The target is a DUF2383 domain-containing protein from Sphingobacterium.

Target sequence: MKNTMMKESILTLVTAIEKRMVVYKKALVSSQKYADNALSKVFQQYYNESYAFSKQLIDDFKLTINLSAEGKIVKMQQDNIDHDRDLYSTIVACRKIEDLCKDSYLDAIRDLDETFISQSFRLREQAENQYMASNHINTLLDCYRLDSQAV

Starting minibinder: MIRRIRLIILASAHFEALLRLARYALGYVSREEYDRAYAEFVAFLRTASVEEIRRKLEEMAPELAELAERVPGDVSETLRDVVEQIREVLR

Co-folded model of the target and the binder:
Amino acid sequence: MKNTMMKESILTLVTAIEKRMVVYKKALVSSQKYADNALSKVFQQYYNESYAFSKQLIDDFKLTINLSAEGKIVKMQQDNIDHDRDLYSTIVACRKIEDLCKDSYLDAIRDLDETFISQSFRLREQAENQYMASNHINTLLDCYRLDSQAV
Amino acid sequence: MIRRIRLIILASAHFEALLRLARYALGYVSREEYDRAYAEFVAFLRTASVEEIRRKLEEMAPELAELAERVPGDVSETLRDVVEQIREVLR
């Protein structure tokens, strides 16, 4: 029973991280349209991070992922890609997914059985990197607001 | 002409790399120390002129290049990439 709750929380977290991966893939495409090399590298970094974190958790907790459900979510998001979306709106989407992941990490850490020492260390390490990414995205968003107002 | 926001993106990537180094390689940064350093960095970015950000980047690039020679491979690669981006923007 407790291990089932823990695995449900970890599966929820992996789902959030895979959504994060999709958001940064869309952000990367958007930034390349505007030929913004520095921003593209930021989005690439967080896409790569999301990929690695999802894989690590799936492996560490031996999760079975319902690919058809995840594939449906990813396909729906891809079908709704706004090719005219500006970079500001793109960064807003990044902040929203970072907020979701932050909450998902907190829930997973709360539900983790203390006997999973190595998994606990990895989970907390991932959470700290996600926290730093969230701060980075928030800073970019705030600076975009200030620059648009200063004109 | 270099827009201020492009310099901010680069400066924030540099700051993120330094904080990751401090946290991963040196192991000495608490959450409170990170939050304080981050708040100071954000305050700088909110008020800094284009000239001040350019000067900061010019000062940081050689220091980062030297640091990249002394740190583990994945952190070193991150620092070298930031240095290359700084040099490209400042050209």

All structures here, and every gain or loss in binding, are computed predictions that have not been checked by experiment.

Q: What happens when the binder takes histidine in place of Arg4, arginine in place of Tyr34, leucine in place of Tyr38 and alanine in place of Asp81? Arg4 forms a salt bridge with target Asp147, the tyrosines cover target Tyr131, Met132, Asn135 and Thr139, and Asp81 has no regular partner.

A: The design is predicted to bind far worse than the start, and cannot be placed reliably on the target. Losing both tyrosines' rings and hydrogen bonds is a plausible cause, though no substitution is isolated.

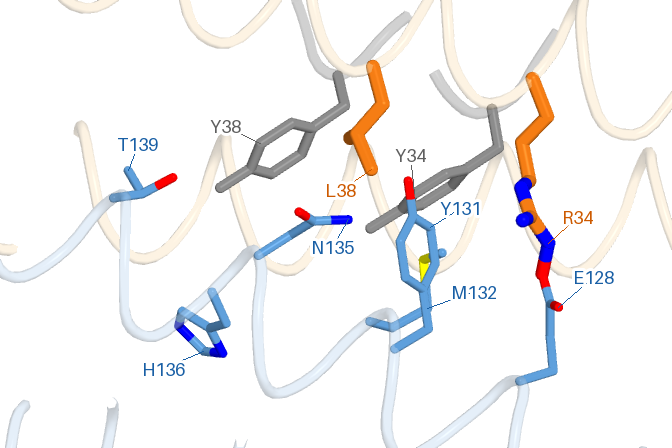
Arginine and leucine in place of Tyr34 and Tyr38 near target Tyr131, Asn135 and Thr139, with old side chains gray, new ones orange and target residues blue. The close-ups each come from a single predicted structure, whose polar contacts are dashed; the discussion ignores those that don't recur across predictions.

Q: What about phenylalanine in place of Glu16? This glutamate, on the binder's first helix, only grazes target Tyr46, Met132, Ala133 and His136.

A: Predicted affinity rises, making this design the current lead. Phe16 rests against target Asn135 and His136, although binder Arg20 loses its hydrogen bond to target Asn129. The ring probably fills a partly nonpolar space where a charged group gains little.

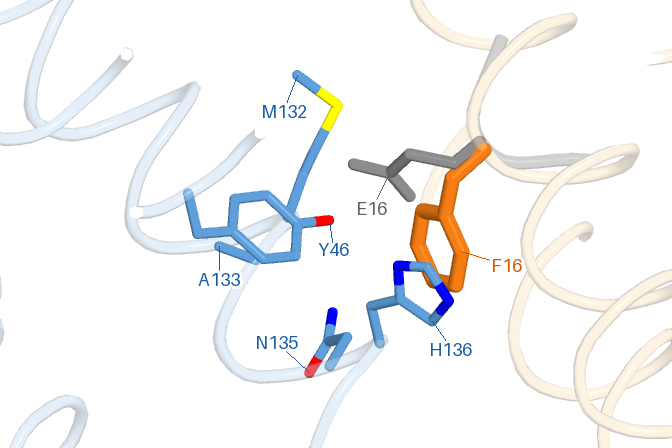
Phenylalanine in place of Glu16, beside target Met132, Asn135 and His136.

Q: How does the current lead take aspartate in place of Ser12 and glutamate in place of Tyr38? Ser12 hydrogen-bonds to target His136, while Tyr38, on the second helix, lies against target Asn135 and bonds to its backbone.

A: The modelled interaction gets much weaker, and no convincing complex emerges. Burying a carboxylate without a positive partner is costly, which could apply at either position.

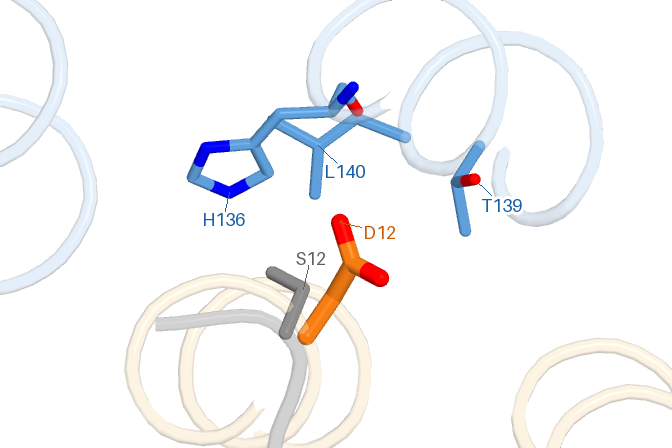
Aspartate in place of Ser12, near target His136, Thr139 and Leu140.

Q: What comes of tyrosine in place of Arg4, lysine in place of Phe16, glutamine in place of Arg23 and alanine in place of Val42? Arg4 pairs with target Asp147, and Phe16 meets target Asn135 and His136. Arg23 brushes target Glu128 and Met132, and Val42 brushes target Thr139.

A: The set is computed to be strongly unfavorable, with an uncertain binding geometry. Trading the Phe16 ring for a charge may contribute, but so may the other substitutions.

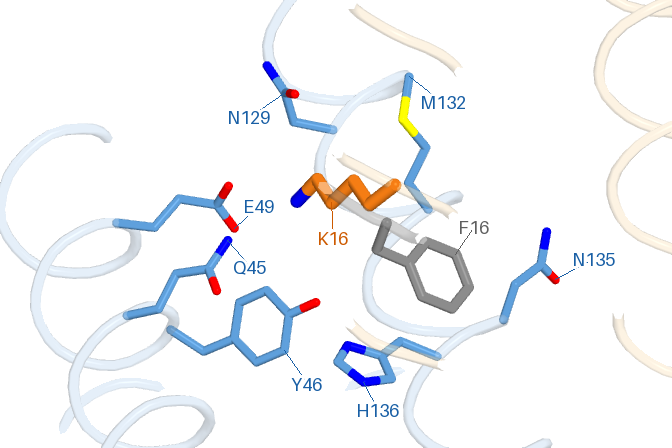
Lysine in place of Phe16, near target Tyr46, Met132, Asn135 and His136.

Q: And phenylalanine in place of Met1, tryptophan in place of Ile9, lysine in place of Arg20 and leucine in place of Tyr34? Met1 touches target Val151, and Ile9 sits among target Ala38, Leu39 and Leu140. Arg20 pairs with target Glu49, while Tyr34 contacts target Tyr131, Met132 and Asn135.

A: Predicted affinity falls steeply. Without a trustworthy model of the complex, the cause is a guess: tryptophan may be too bulky for the Ile9 site, and leucine cannot make tyrosine's hydrogen bond.

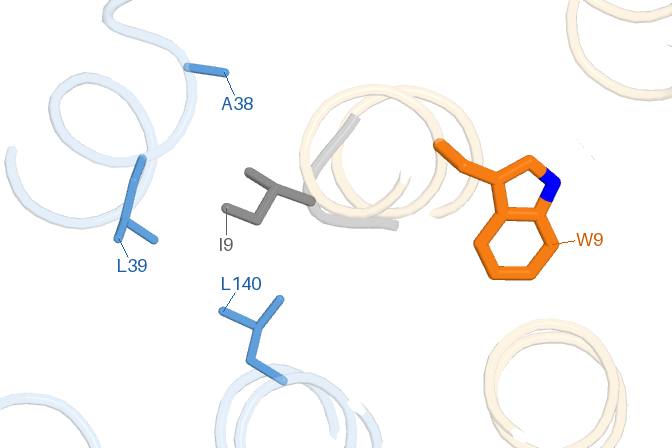
Tryptophan in place of Ile9, overlaid on the earlier design's pose beside target Ala38, Leu39 and Leu140.

Q: What do glycine in place of Ala13 and leucine in place of Arg23 do? Both old residues make only light contact, Ala13 with target Val42 and His136, and Arg23 with target Glu128 and Met132.

A: This design is inferior by the score. Leu23 settles against target Met132, and Gly13 just reaches target His136. Glycine may loosen the helix, and leucine gives up a positive charge near an acidic residue.

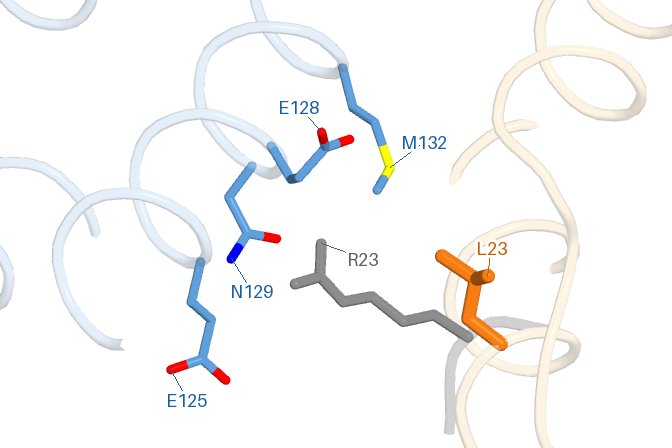
Leucine in place of Arg23, near target Glu128, Asn129 and Met132.

Q: What follows from serine in place of Met1, arginine in place of both Ile2 and Ile5, and leucine in place of Tyr24? Met1 touches target Val151 and Ile5 lies on target Cys143 and Tyr144. Ile2 and Tyr24 have no lasting contact in the current lead.

A: The modelled interaction gets stronger, and all four substitutions carry forward. Arg5 keeps isoleucine's contacts and adds salt bridges to target Asp84 and Asp147. Ser1 makes a backbone hydrogen bond with that same Asp147, Leu24 nestles against target Glu128, Asn129 and Met132, and Arg2 stays free.

The binder does lose its Arg4 salt bridge and Ser12 hydrogen bond. Arginine seems suited to position 5, offering a nonpolar stem and a charged tip, but the gain belongs to the group.

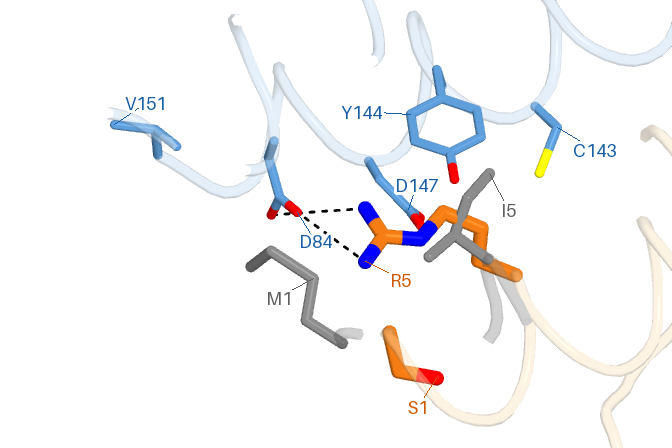
Arginine in place of Ile5 and serine in place of Met1, near target Asp84, Tyr144, Asp147 and Val151.

Q: What is the effect of methionine in place of Ile8, which leans on target Cys143?

A: Predicted affinity is essentially unchanged, so the current lead keeps Ile8. Methionine touches the same cysteine, and nearby contacts shuffle, with binder Ile9 gaining target Cys143 and losing target Ala38. Either hydrophobic side chain appears to serve.

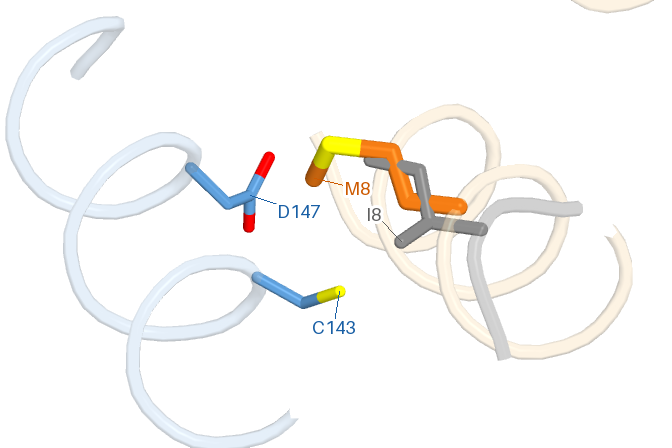
Methionine in place of Ile8, beside target Cys143 and Asp147.

Q: How about valine in place of Ile8, leucine in place of Ile9, glutamate in place of Arg23 and asparagine in place of Gln85? Ile8 touches target Cys143, and Ile9 touches target Ala38, Leu140 and Tyr144. Arg23 now bridges to target Glu128 and lies on target Met132, while Gln85 meets target Lys41.

A: The design is predicted to bind much worse. Val8 keeps the cysteine contact, Leu9 meets target Leu39 and Leu140, and Asn85 hydrogen-bonds to the lysine. Glu23 loses the salt bridge and hardly reaches the methionine, so repulsion from target Glu128 is a reasonable suspect.

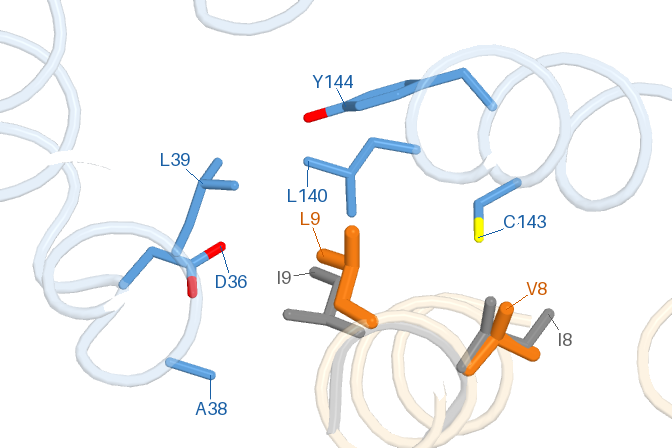
Leucine in place of Ile9 and valine in place of Ile8, near target Leu39, Leu140 and Cys143.

Q: What if methionine in place of Ile8 comes with alanine in place of Ser12, leucine in place of Ala22 and glutamate in place of Asp35? Ile8 contacts target Cys143, and Ser12 skims target His136, Thr139 and Leu140. Ala22 has no steady partner, and Asp35 hydrogen-bonds to target Tyr131.

A: The combination is computed to be favorable and becomes the current lead. Met8 and Glu35 keep their predecessors' contacts, Ala12 touches only lightly, and Leu22 stays off the target. Elsewhere, binder Ile9 gains target Cys143 and binder Arg20 hydrogen-bonds to target Tyr46. Since Met8 alone makes little difference, the gain probably needs at least one of the others.

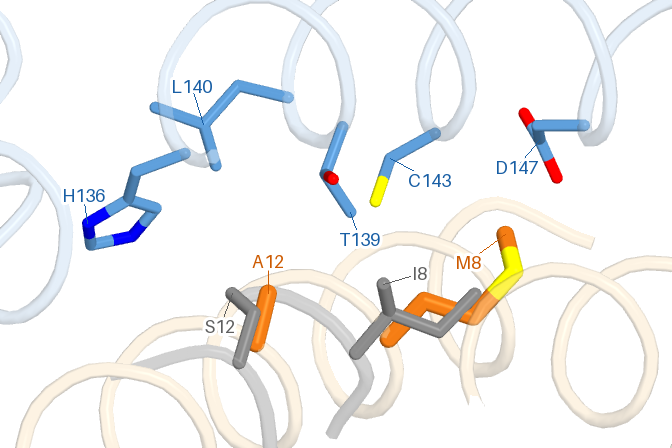
Methionine in place of Ile8 and alanine in place of Ser12, near target His136, Thr139 and Cys143.

Q: Where do valine in place of Arg5 and arginine in place of Tyr38 take the design? Arg5 bridges target Asp84 and Asp147 while lying along target Cys143 and Tyr144. Tyr38 hydrogen-bonds to target Asn135 and Thr139.

A: Predicted affinity falls sharply. Val5 still touches target Tyr144 and Asp147, and Arg38 touches target Asn135, but their predecessors' salt bridges and hydrogen bonds are gone. Those losses likely outweigh a new bridge from binder Asp81 to target Lys41.

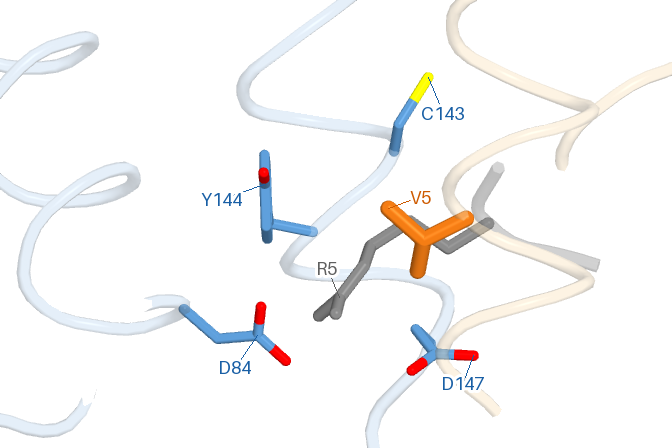
Valine in place of Arg5, near target Asp84, Cys143, Tyr144 and Asp147.

Q: What results from isoleucine in place of both Arg5 and Leu18, arginine in place of Phe16 and lysine in place of Leu24? Arg5 pairs with target Asp84 and Asp147, and Leu18 has no stable target contact. Phe16 covers target Asn135 and His136, and Leu24 covers target Glu128, Asn129 and Met132.

A: By the score this design is far inferior, and it finds no dependable position on the target. It removes salt bridges and puts charges at two hydrophobic positions, any of which could be responsible.

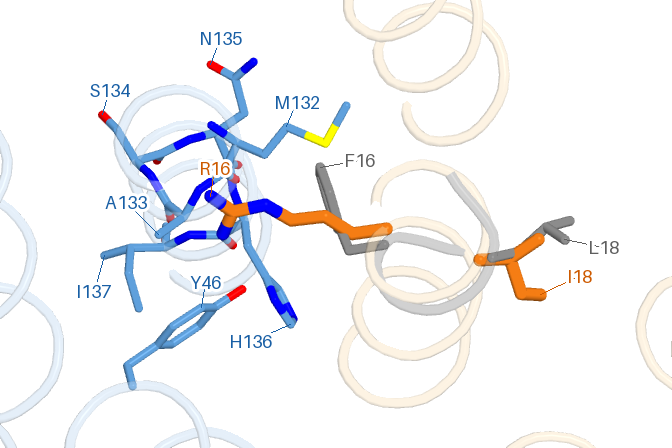
Arginine in place of Phe16 and isoleucine in place of Leu18, overlaid on the earlier design's pose near target Met132, Asn135 and His136.

Q: What about arginine in place of Ala37, on the second helix, and tyrosine in place of Met60, on the third? Neither old residue consistently touches the target.

A: The design is predicted to bind better, and both substitutions join the current lead. Neither new residue engages the target, although binder Met8 gains target Leu146 and binder Asp81 bridges to target Lys41. The effect may be indirect, and the contacts do not show how it arises.

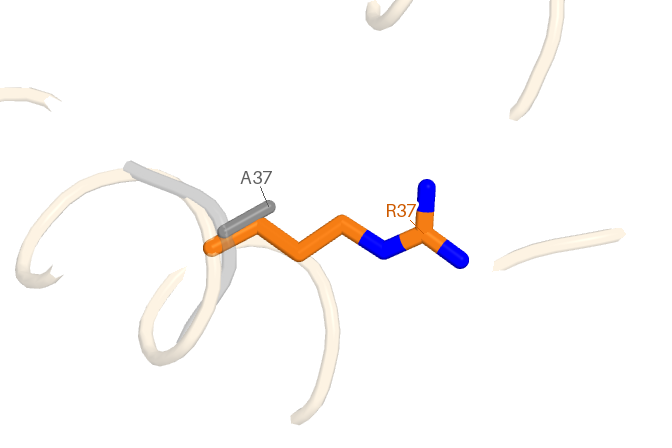
Arginine in place of Ala37, with no target residue close enough to draw.

Q: How do isoleucine in place of Met8 and phenylalanine in place of Leu24 fare? Met8 spans target Cys143 and Leu146, and Leu24 rests on target Glu128, Asn129 and Met132.

A: The modelled interaction gets weaker. Phe24 keeps leucine's neighbors, but Ile8 reaches only the cysteine, and binder Arg20 loses its bridge to target Glu49. The shorter reach at position 8 may matter, or the larger ring may nudge the helix.

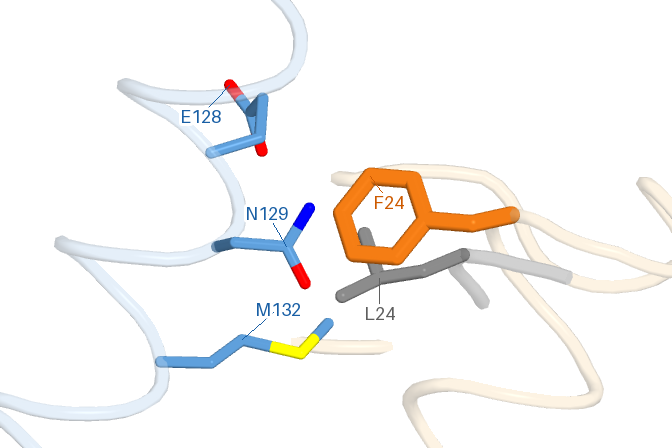
Phenylalanine in place of Leu24, beside target Glu128, Asn129 and Met132.

Q: What happens with glutamine in place of Arg5 and methionine in place of Phe16? Arg5 lies along target Cys143 and Tyr144 and pairs with target Asp147. Phe16 sits against target Asn135 and His136.

A: The pair is computed to be highly unfavorable. Gln5 touches target Tyr144 and Asp147 without a salt bridge, and Met16 keeps the ring's neighbors. Binder Met8 and Ile9 slip off target Leu146 and Leu140, respectively. The missing charge, the missing ring or both may be to blame.

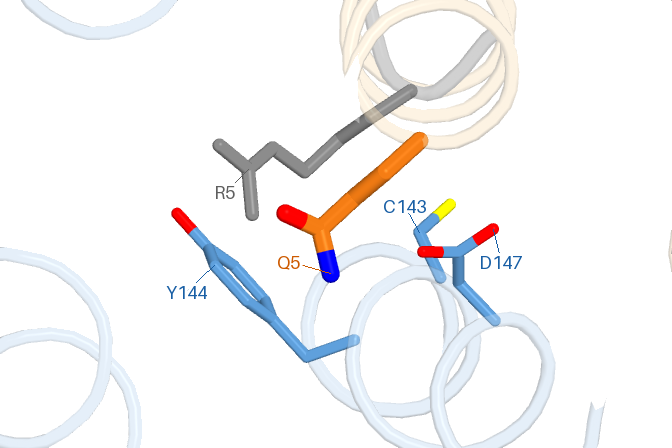
Glutamine in place of Arg5, near target Cys143, Tyr144 and Asp147.

The best design overall is the one that adds Arg37 and Tyr60, and it is predicted to bind far better than the start. It also carries Ser1, Arg2, Arg5, Met8, Ala12, Phe16, Leu22, Leu24 and Glu35.

Final sequence: SRRRRRLMILAAAHFFALLRLLRLALGYVSREEYERRYAEFVAFLRTASVEEIRRKLEEYAPELAELAERVPGDVSETLRDVVEQIREVLR

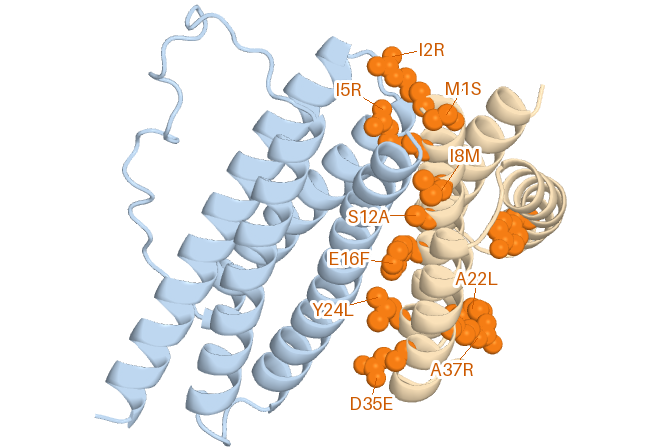
The whole final complex, with the target pale blue, the binder pale orange and side chains that differ from the start as orange spheres.

Against this target, the predictions favor a first helix that combines positive charges with hydrophobic packing. Arginines at binder positions 5, 20 and 23 pair with target Asp147, Glu49 and Glu128. Around them, the models favor methionine or isoleucine at 8, isoleucine at 9, phenylalanine at 16 and leucine at 24. On the second helix, the best design keeps Arg31 for target Glu128, an acidic residue at 35 for target Tyr131, and tyrosines at 34 and 38 that pack and hydrogen-bond around target Asn135.

The predictions disfavor designs with a charge at 16, an acid at 12 or 23, tryptophan at 9, or the loss of Arg5 or either interface tyrosine. Most of these preferences are inferred from grouped substitutions, and only phenylalanine at 16 shows a predicted gain on its own.